Designing a small helical binder for an archaeal dihydroneopterin aldolase

The chemical problem at this site was how to cover a surface that was partly greasy and partly polar. The target, an archaeal dihydroneopterin aldolase, presented tyrosine and proline rings among threonine, glutamine and acidic side chains. Burying nonpolar surface is generally favorable, but a polar group stripped of water needs a new partner. All structures and binding effects described here were computed, and none was measured.

Target sequence: MFRVSLRDFTVYGKHGAYEAEHSYQQPFIVSITVELNNNQFGDNLSKTVNYADLQTVAYDVIANSPPIKLMETMIEHMFEKISQKYAVRRIAIKIEKPEAKLPHNGGVALVEGEWLNKQEN

Starting binder sequence: MKLSADEQVKIFQLAMHKLVRGYMRSPKVSQKIADAHVRLLNEGRREVRAARGKLTKEELLKLAKEYAKEFLKLGEKLEKEEEKEKKKNQ

Computed backbone of the complex, before any changes:
């Protein structure tokens, strides 16, 4: 079984639950791992997931879309874009929001999501 | 005791983000300016990683300051160029 990953990709966007966050850039750190169905590639890029496409998906959702309130929604949009293009077994996405305003000092705010292909699981 | 290369890259990245955060929150920071920041951030990350964990904390923070300073100059330049284009196009 093979996994293709994009790890710790920083993209700036104007997103958040607070309206003010829709007016300024803040960093989101995206990690995407895709579990492949295929284990026979014949050294052919068309038989796998191109990790450059994972970066494009993350960039498009965060940099090129209207304001989104929830990181869960960003992840759902990324799931949709990846699963429409690739037949894969699993997609795991993490988004860290290092500048999240928290009521107490410390910690890192993040959301993790998992998408499973119903036919493969 | 000693930090790995990956841990030093994280420290550099967080330091640079903190140093530019005030500017990045200006409504004049376009996506083009934000992408320029990420490009310089990645150059700095590569420099830190190339040192293979041998940088001191002081050297890490100095690099973060130098890259942040370079970005703030570039950001202001790009901001002014974008303002001129808007006036030219009305």
């Amino acid at each position: 079984m093979f996994r293709v990953s994009l790890r710790d990709f920083t993209v700036y966007g104007k997103h958040g639950a607070y309206e003010a966050e829709h007016s300024y850039q803040q960093p989101f750190i995206v990690s995407i791992t895709v579990e492949l169905n295929n284990n026979q590639f014949g050294d052919n890029l068309s038989k796998t997931v191109n990790y450059a496409d994972l970066q494009t998906v993350a960039y498009d959702v965060i940099a090129n879309s209207p304001p989104i309130k929830l990181m869960e929604t960003m992840i759902e949009h990324m799931f949709e874009k990846i699963s429409q293009k690739y037949a894969v077994r699993r997609i795991a996405i993490k988004i860290e929001k290092p500048e999240a305003k928290l009521p107490h000092n410390g910690g890192v705010a993040l959301v993790e999501g998992e998408w499973l292909n119903k036919q493969e699981n | 005791m000693k930090l790995s290369a990956d841990e030093q890259v994280k420290i550099f990245q967080l330091a640079m983000h903190k140093l530019v955060r005030g500017y990045m929150r200006s409504p004049k920071v376009s996506q083009k300016i934000a992408d320029a920041h990420v490009r310089l951030l990645n150059e700095g990350r590569r420099e830190v990683r190339a040192a293979r964990g041998k940088l001191t904390k002081e050297e890490l923070l100095k690099l973060a300051k130098e890259y942040a300073k370079e970005f703030l100059k570039l950001g202001e330049k790009l901001e002014k160029e974008e303002e001129k284009e808007k006036k030219k196009n009305q």

The starting design, which was the first baseline, met the target with two helices and the loop between them. Binder His17, Met24, Ala34, His37 and Val38 surrounded Tyr12, on a target strand, while binder Arg21 and Arg25 reached Glu99, in a target loop. Each mutant was made from the baseline, meaning the best design up to that point, and compared with it.

1. S30R left the predicted hold on the target much looser than the baseline's. Binder Ser30, in the connecting loop, only grazed target Gln25, as did the arginine. Binder Val29 and Ala34, however, lost their packing against Gln25, and a new salt bridge from binder Lys10 to target Glu96 did not compensate. A long, charged side chain may have disturbed the way the loop settled, although the contacts did not fully explain so large a loss.

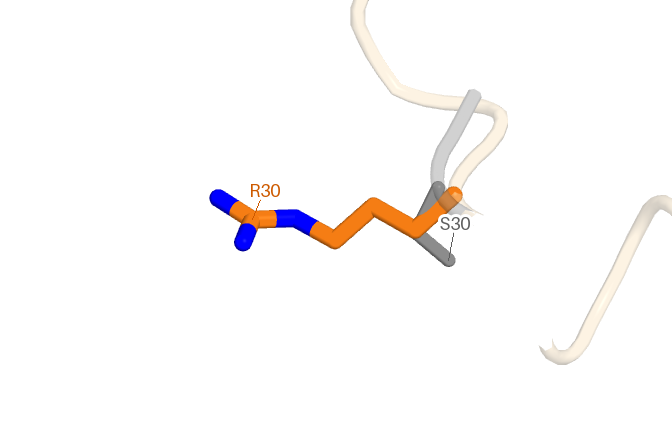
The S30R substitution, with the old side chain in gray and the new one in orange; target residues, blue in these close-ups, were too distant to be drawn here. The close-ups each come from a single predicted structure, whose polar contacts are dashed; the text goes by what most predictions agree on, which may be fewer bonds.

2. M24E/V38K was predicted to make a far poorer binder than the baseline. Binder Met24 in helix 1 and Val38 in helix 2 had both rested against target Tyr12, and the mutant could not be placed reliably on the target. Putting charges where nonpolar groups had covered an aromatic ring probably carried a heavy desolvation cost, but the share of each substitution was unknown.

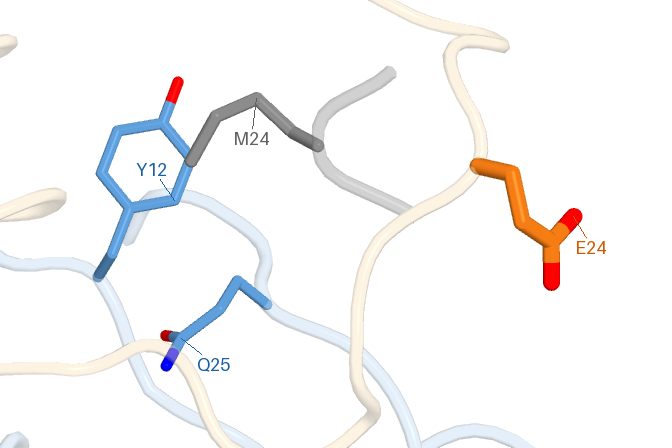
M24E near target Tyr12 and Gln25, with the mutant superimposed on the earlier design's pose.

3. With G22D/S26D, predicted binding stayed about the same, and the baseline was retained. Neither binder position 22, in helix 1, nor position 26, in the loop, touched the target consistently before or after, so the new carboxylates presumably remained in water. Binder Gln13 gained a hydrogen bond to target Thr10, while binder Val29 slipped off target Gln25.

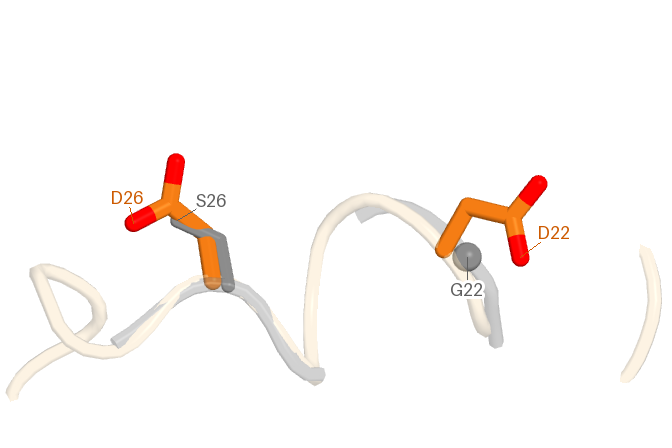
G22D/S26D, with no target residue near enough to be drawn.

4. K10R rendered the binder neither more nor less potent in the prediction and was not kept. Binder Lys10, in helix 1, had no consistent partner, whereas the arginine formed a salt bridge with target Glu96. Binder Val29 again lost target Gln25. An ion pair at the edge of an interface competes with water, which may explain why it brought no net benefit.

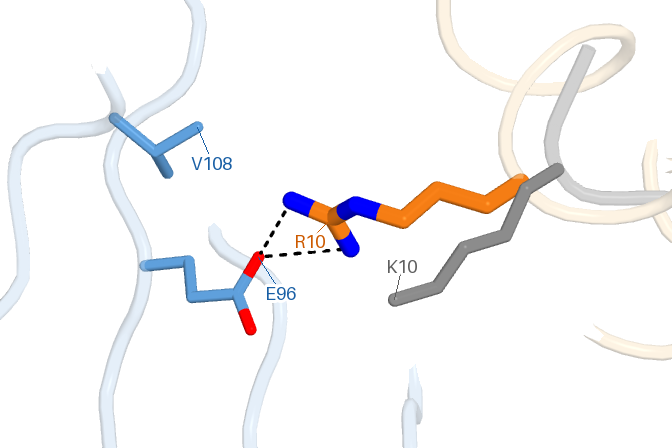
K10R with target Glu96 and Val108.

5. R25Q/R45Y loosened the modelled grip relative to the baseline. Binder Arg25, in helix 1, had lain against target Tyr24 and formed a salt bridge with Glu99; glutamine kept the packing but lost the bridge. In binder helix 2, position 45 traded a glancing contact with target Asp8 for one with Thr10. Removing positive charge near an acidic surface was a plausible cause, though this pair could not show which position mattered.

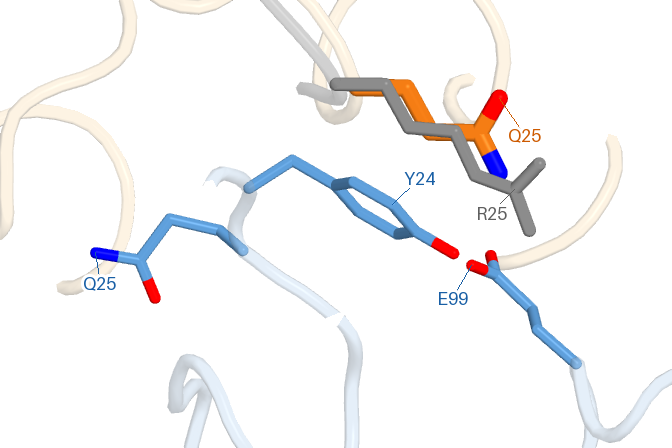
R25Q with target Tyr24, Gln25 and Glu99.

6. H37A/R45K was predicted to give a better binder and became the new baseline. Binder His37, in helix 2, had packed against target Tyr12 and hydrogen-bonded to it, whereas alanine hardly reached it. Lys45, like the arginine before it, only brushed target Asp8. Elsewhere, binder Lys10 paired with target Glu96, and binder Gln13 hydrogen-bonded to target Thr10. Alanine favors helices and may have relieved crowding around the tyrosine, but neither substitution was tested alone.

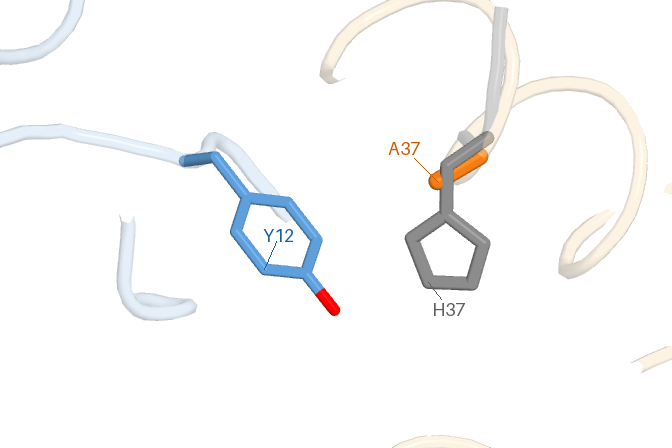
H37A beside target Tyr12.

7. Under R25L, predicted binding deteriorated from the new baseline. Leucine preserved the helix 1 contact with target Tyr24 but could not form the salt bridge to Glu99. Binder Arg21 took up that bridge, and binder Met24 gained a backbone hydrogen bond with target Gln25, yet these did not make up the deficit. This single substitution suggested that nonpolar packing alone was insufficient at binder position 25.

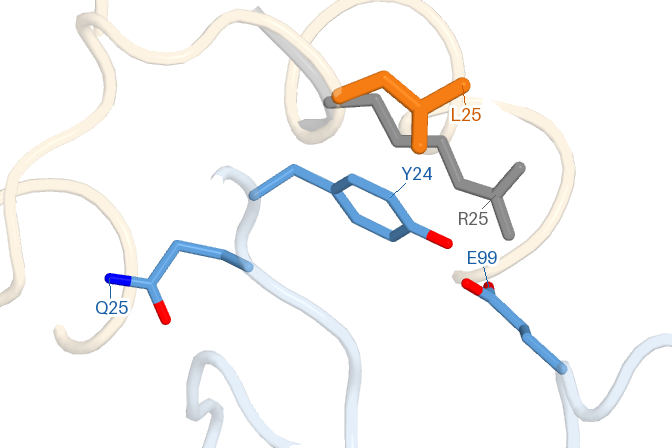
R25L with target Tyr24, Gln25 and Glu99.

8. A34V/V38N rendered the binder far less potent in the model. In binder helix 2, Val34 still lay against target Tyr12 and Gln25, as alanine had, but Asn38 only skimmed the target Thr10 and Tyr12 side chains that valine had covered. Binder Gln31 lost its hydrogen bonds to target Gln25 and the Tyr12 backbone, and binder Val29 lost its packing. New polar contacts with target Arg7 and Asp8 did not rescue the mutant. Extra bulk at 34, polarity at 38, or both may have unseated this part of the helix.

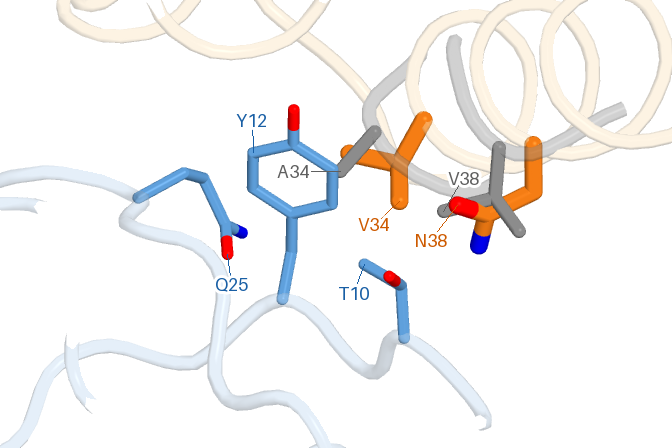
A34V/V38N with target Thr10, Tyr12 and Gln25.

9. K10V/V38F left the computed hold much weaker than the baseline's. No trustworthy bound arrangement emerged. Valine at binder position 10 could not keep the salt bridge to target Glu96, and phenylalanine was much larger than the Val38 that had fitted against target Thr10 and Tyr12. Because the starting design had bound in the model without that bridge, crowding at 38 was the likelier explanation, though it was not isolated.

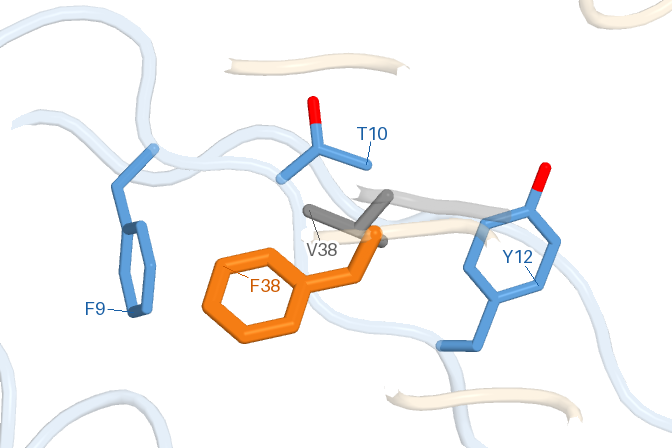
V38F with target Phe9, Thr10 and Tyr12.

10. K10R, now on the H37A/R45K baseline, was predicted to leave binding essentially unchanged and was not adopted. Both lysine and arginine at this helix 1 position formed a salt bridge with target Glu96, while binder Gln13 lost its hydrogen bond to target Thr10. The two cations appeared interchangeable here.

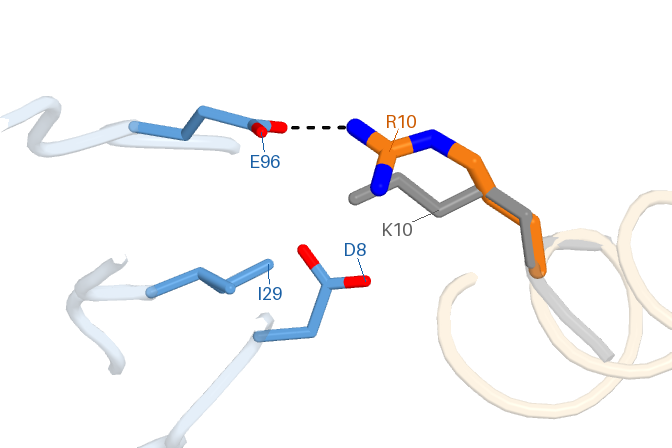
K10R with target Asp8, Ile29 and Glu96.

11. With R25K, predicted binding persisted at about the same level, so the baseline kept its arginine. Lysine lay against target Tyr24 but made no salt bridge with Glu99. This refined the lesson of R25L: since the bridge could go without a clear penalty, what mattered at binder position 25 was probably a positive charge near the acidic residue, rather than one exact pairing.

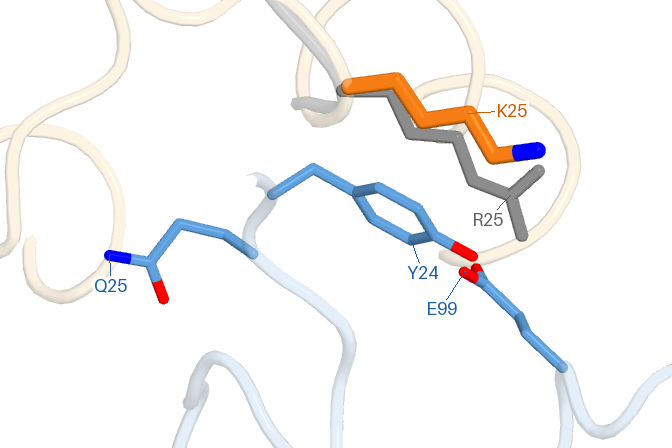
R25K with target Tyr24, Gln25 and Glu99.

12. R25I/L41Q made the binder less potent than the baseline in the prediction. Isoleucine kept the contact with target Tyr24 but gave up the charge and the bridge to Glu99. In binder helix 2, Gln41 hydrogen-bonded to target Thr10, where leucine had packed. Binder His17 lost its hold on target Tyr12, while binder Lys10 and Gln13 found contacts with target Asp8, and Gln13 also with Ile29. The result matched the other neutral residues at position 25, leaving the effect of L41Q unresolved.

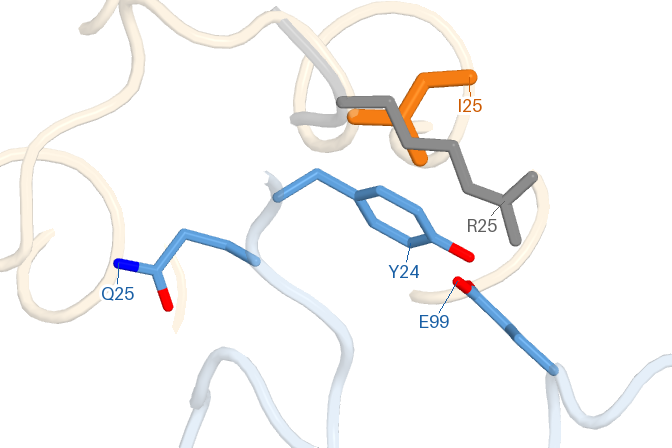
R25I with target Tyr24, Gln25 and Glu99.

13. M24P/Q31V greatly slackened the predicted hold, and the binder shifted on the target. Proline at binder position 24 lost methionine's contact with target Tyr12. Binder Gln31, in helix 2, had hydrogen-bonded to target Gln25 and the Tyr12 backbone and rested on Ala63; valine merely brushed target Lys14 and Gln25. Binder His17 lost target Tyr12 and picked up Pro98, and binder Val29 left target Gln25. Proline can distort a helix and valine has no side-chain hydrogen-bonding group, so either could have been responsible.

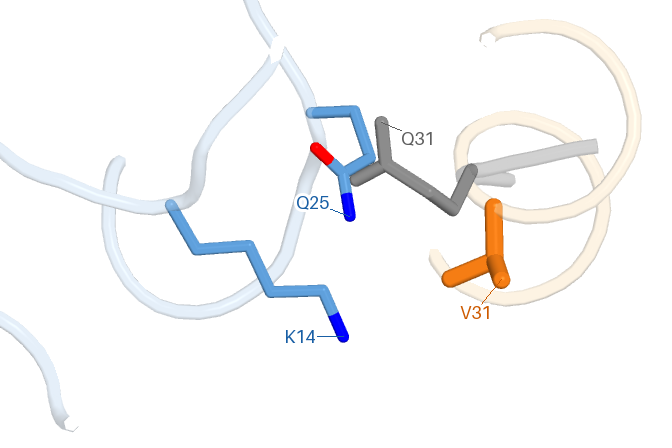
Q31V near target Lys14 and Gln25, with the old binder superimposed on the new pose.

14. H17F was predicted to yield a stronger binder and was carried forward as the baseline. Binder His17, in helix 1, had hydrogen-bonded to target Tyr12 and packed against it and Pro27. Phenylalanine left the tyrosine and settled against target Thr10, Pro27 and Pro98. Proline rings and a threonine methyl group offer a largely nonpolar surface, which probably suited a phenyl ring better than a polar imidazole. The gain came even though binder Lys10 and Gln13 lost their polar contacts with target Glu96 and Thr10.

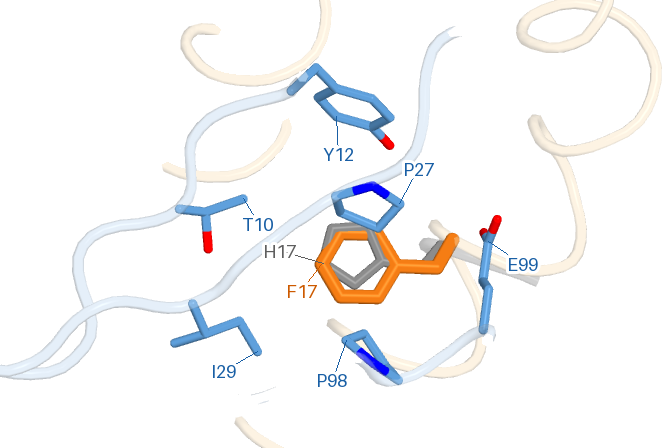
H17F with target Thr10, Tyr12, Pro27, Ile29, Pro98 and Glu99.

15. After L14I, computed binding remained about level with the baseline, and leucine stayed. Binder Leu14, in helix 1, had only just reached target Pro98, and isoleucine made no lasting contact. So marginal a contact apparently contributed little.

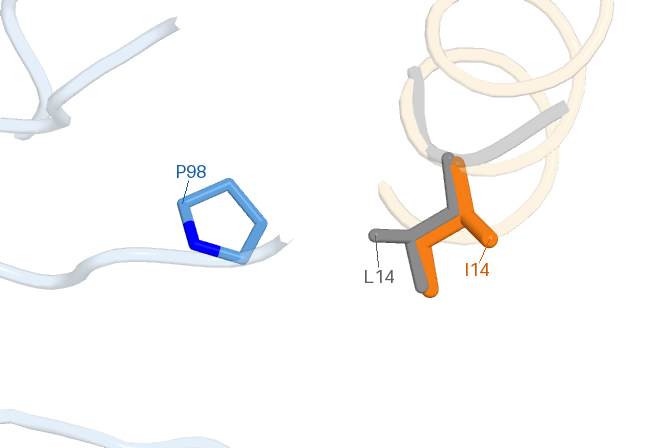
L14I near target Pro98.

16. V29W/K45R rendered the binder much less potent in the model. Binder Val29, in the loop, had packed against target Gln25, which tryptophan hardly touched. Arg45 grazed target Asp8 as lysine had, and binder Phe17 gained a contact with target Ile29. The Val29 contact had disappeared harmlessly in earlier mutants, so its loss alone was an unlikely explanation. The bulky indole may have fitted the loop poorly, but a cost from restoring Arg45 could not be excluded.

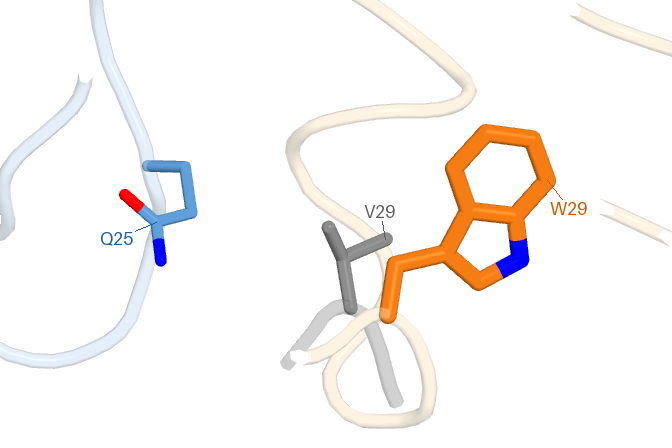
V29W beside target Gln25.

The best design overall was H17F/H37A/R45K. It was predicted to bind far better than the starting design, and its interface was modelled with confidence.

Final binder sequence: MKLSADEQVKIFQLAMFKLVRGYMRSPKVSQKIADAAVRLLNEGKREVRAARGKLTKEELLKLAKEYAKEFLKLGEKLEKEEEKEKKKNQ

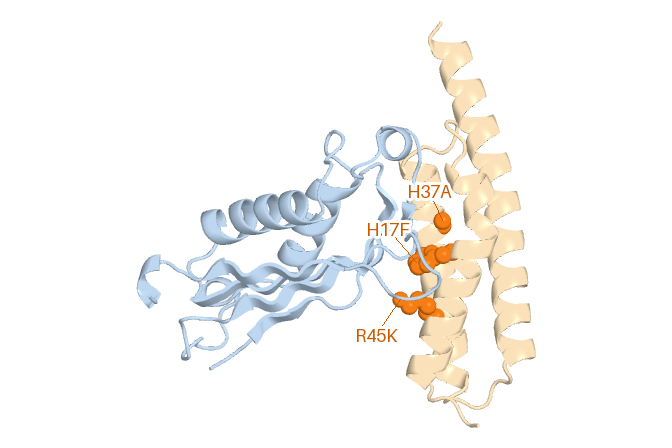
The final complex, with the target in pale blue, the binder in pale orange and the side chains that differed from the start as orange spheres.

The predictions favored a close nonpolar fit over target Thr10, Tyr12 and the nearby prolines. Phenylalanine at binder position 17 had the clearest support. Met24, Ala34, Val38 and Leu41 completed this surface, and alanine at 37, introduced together with Lys45, left room beside the tyrosine. Around it, binder Val29 rested on target Gln25, binder Gln31 hydrogen-bonded to that glutamine and the Tyr12 backbone, and binder Asp35 hydrogen-bonded to target Tyr59. Binder Arg21 lay against target Glu99, and position 25 was best filled by arginine or lysine, near target Tyr24 and Glu99.

The predictions disfavored a neutral residue at binder position 25 and arginine at 30. They also argued against charge or proline at 24, a charged, polar or bulky residue at 38, valine at 31 or 34, and tryptophan at 29, although these were seen only in double mutants. Adding peripheral salt bridges and hydrogen bonds was no dependable route to tighter predicted binding.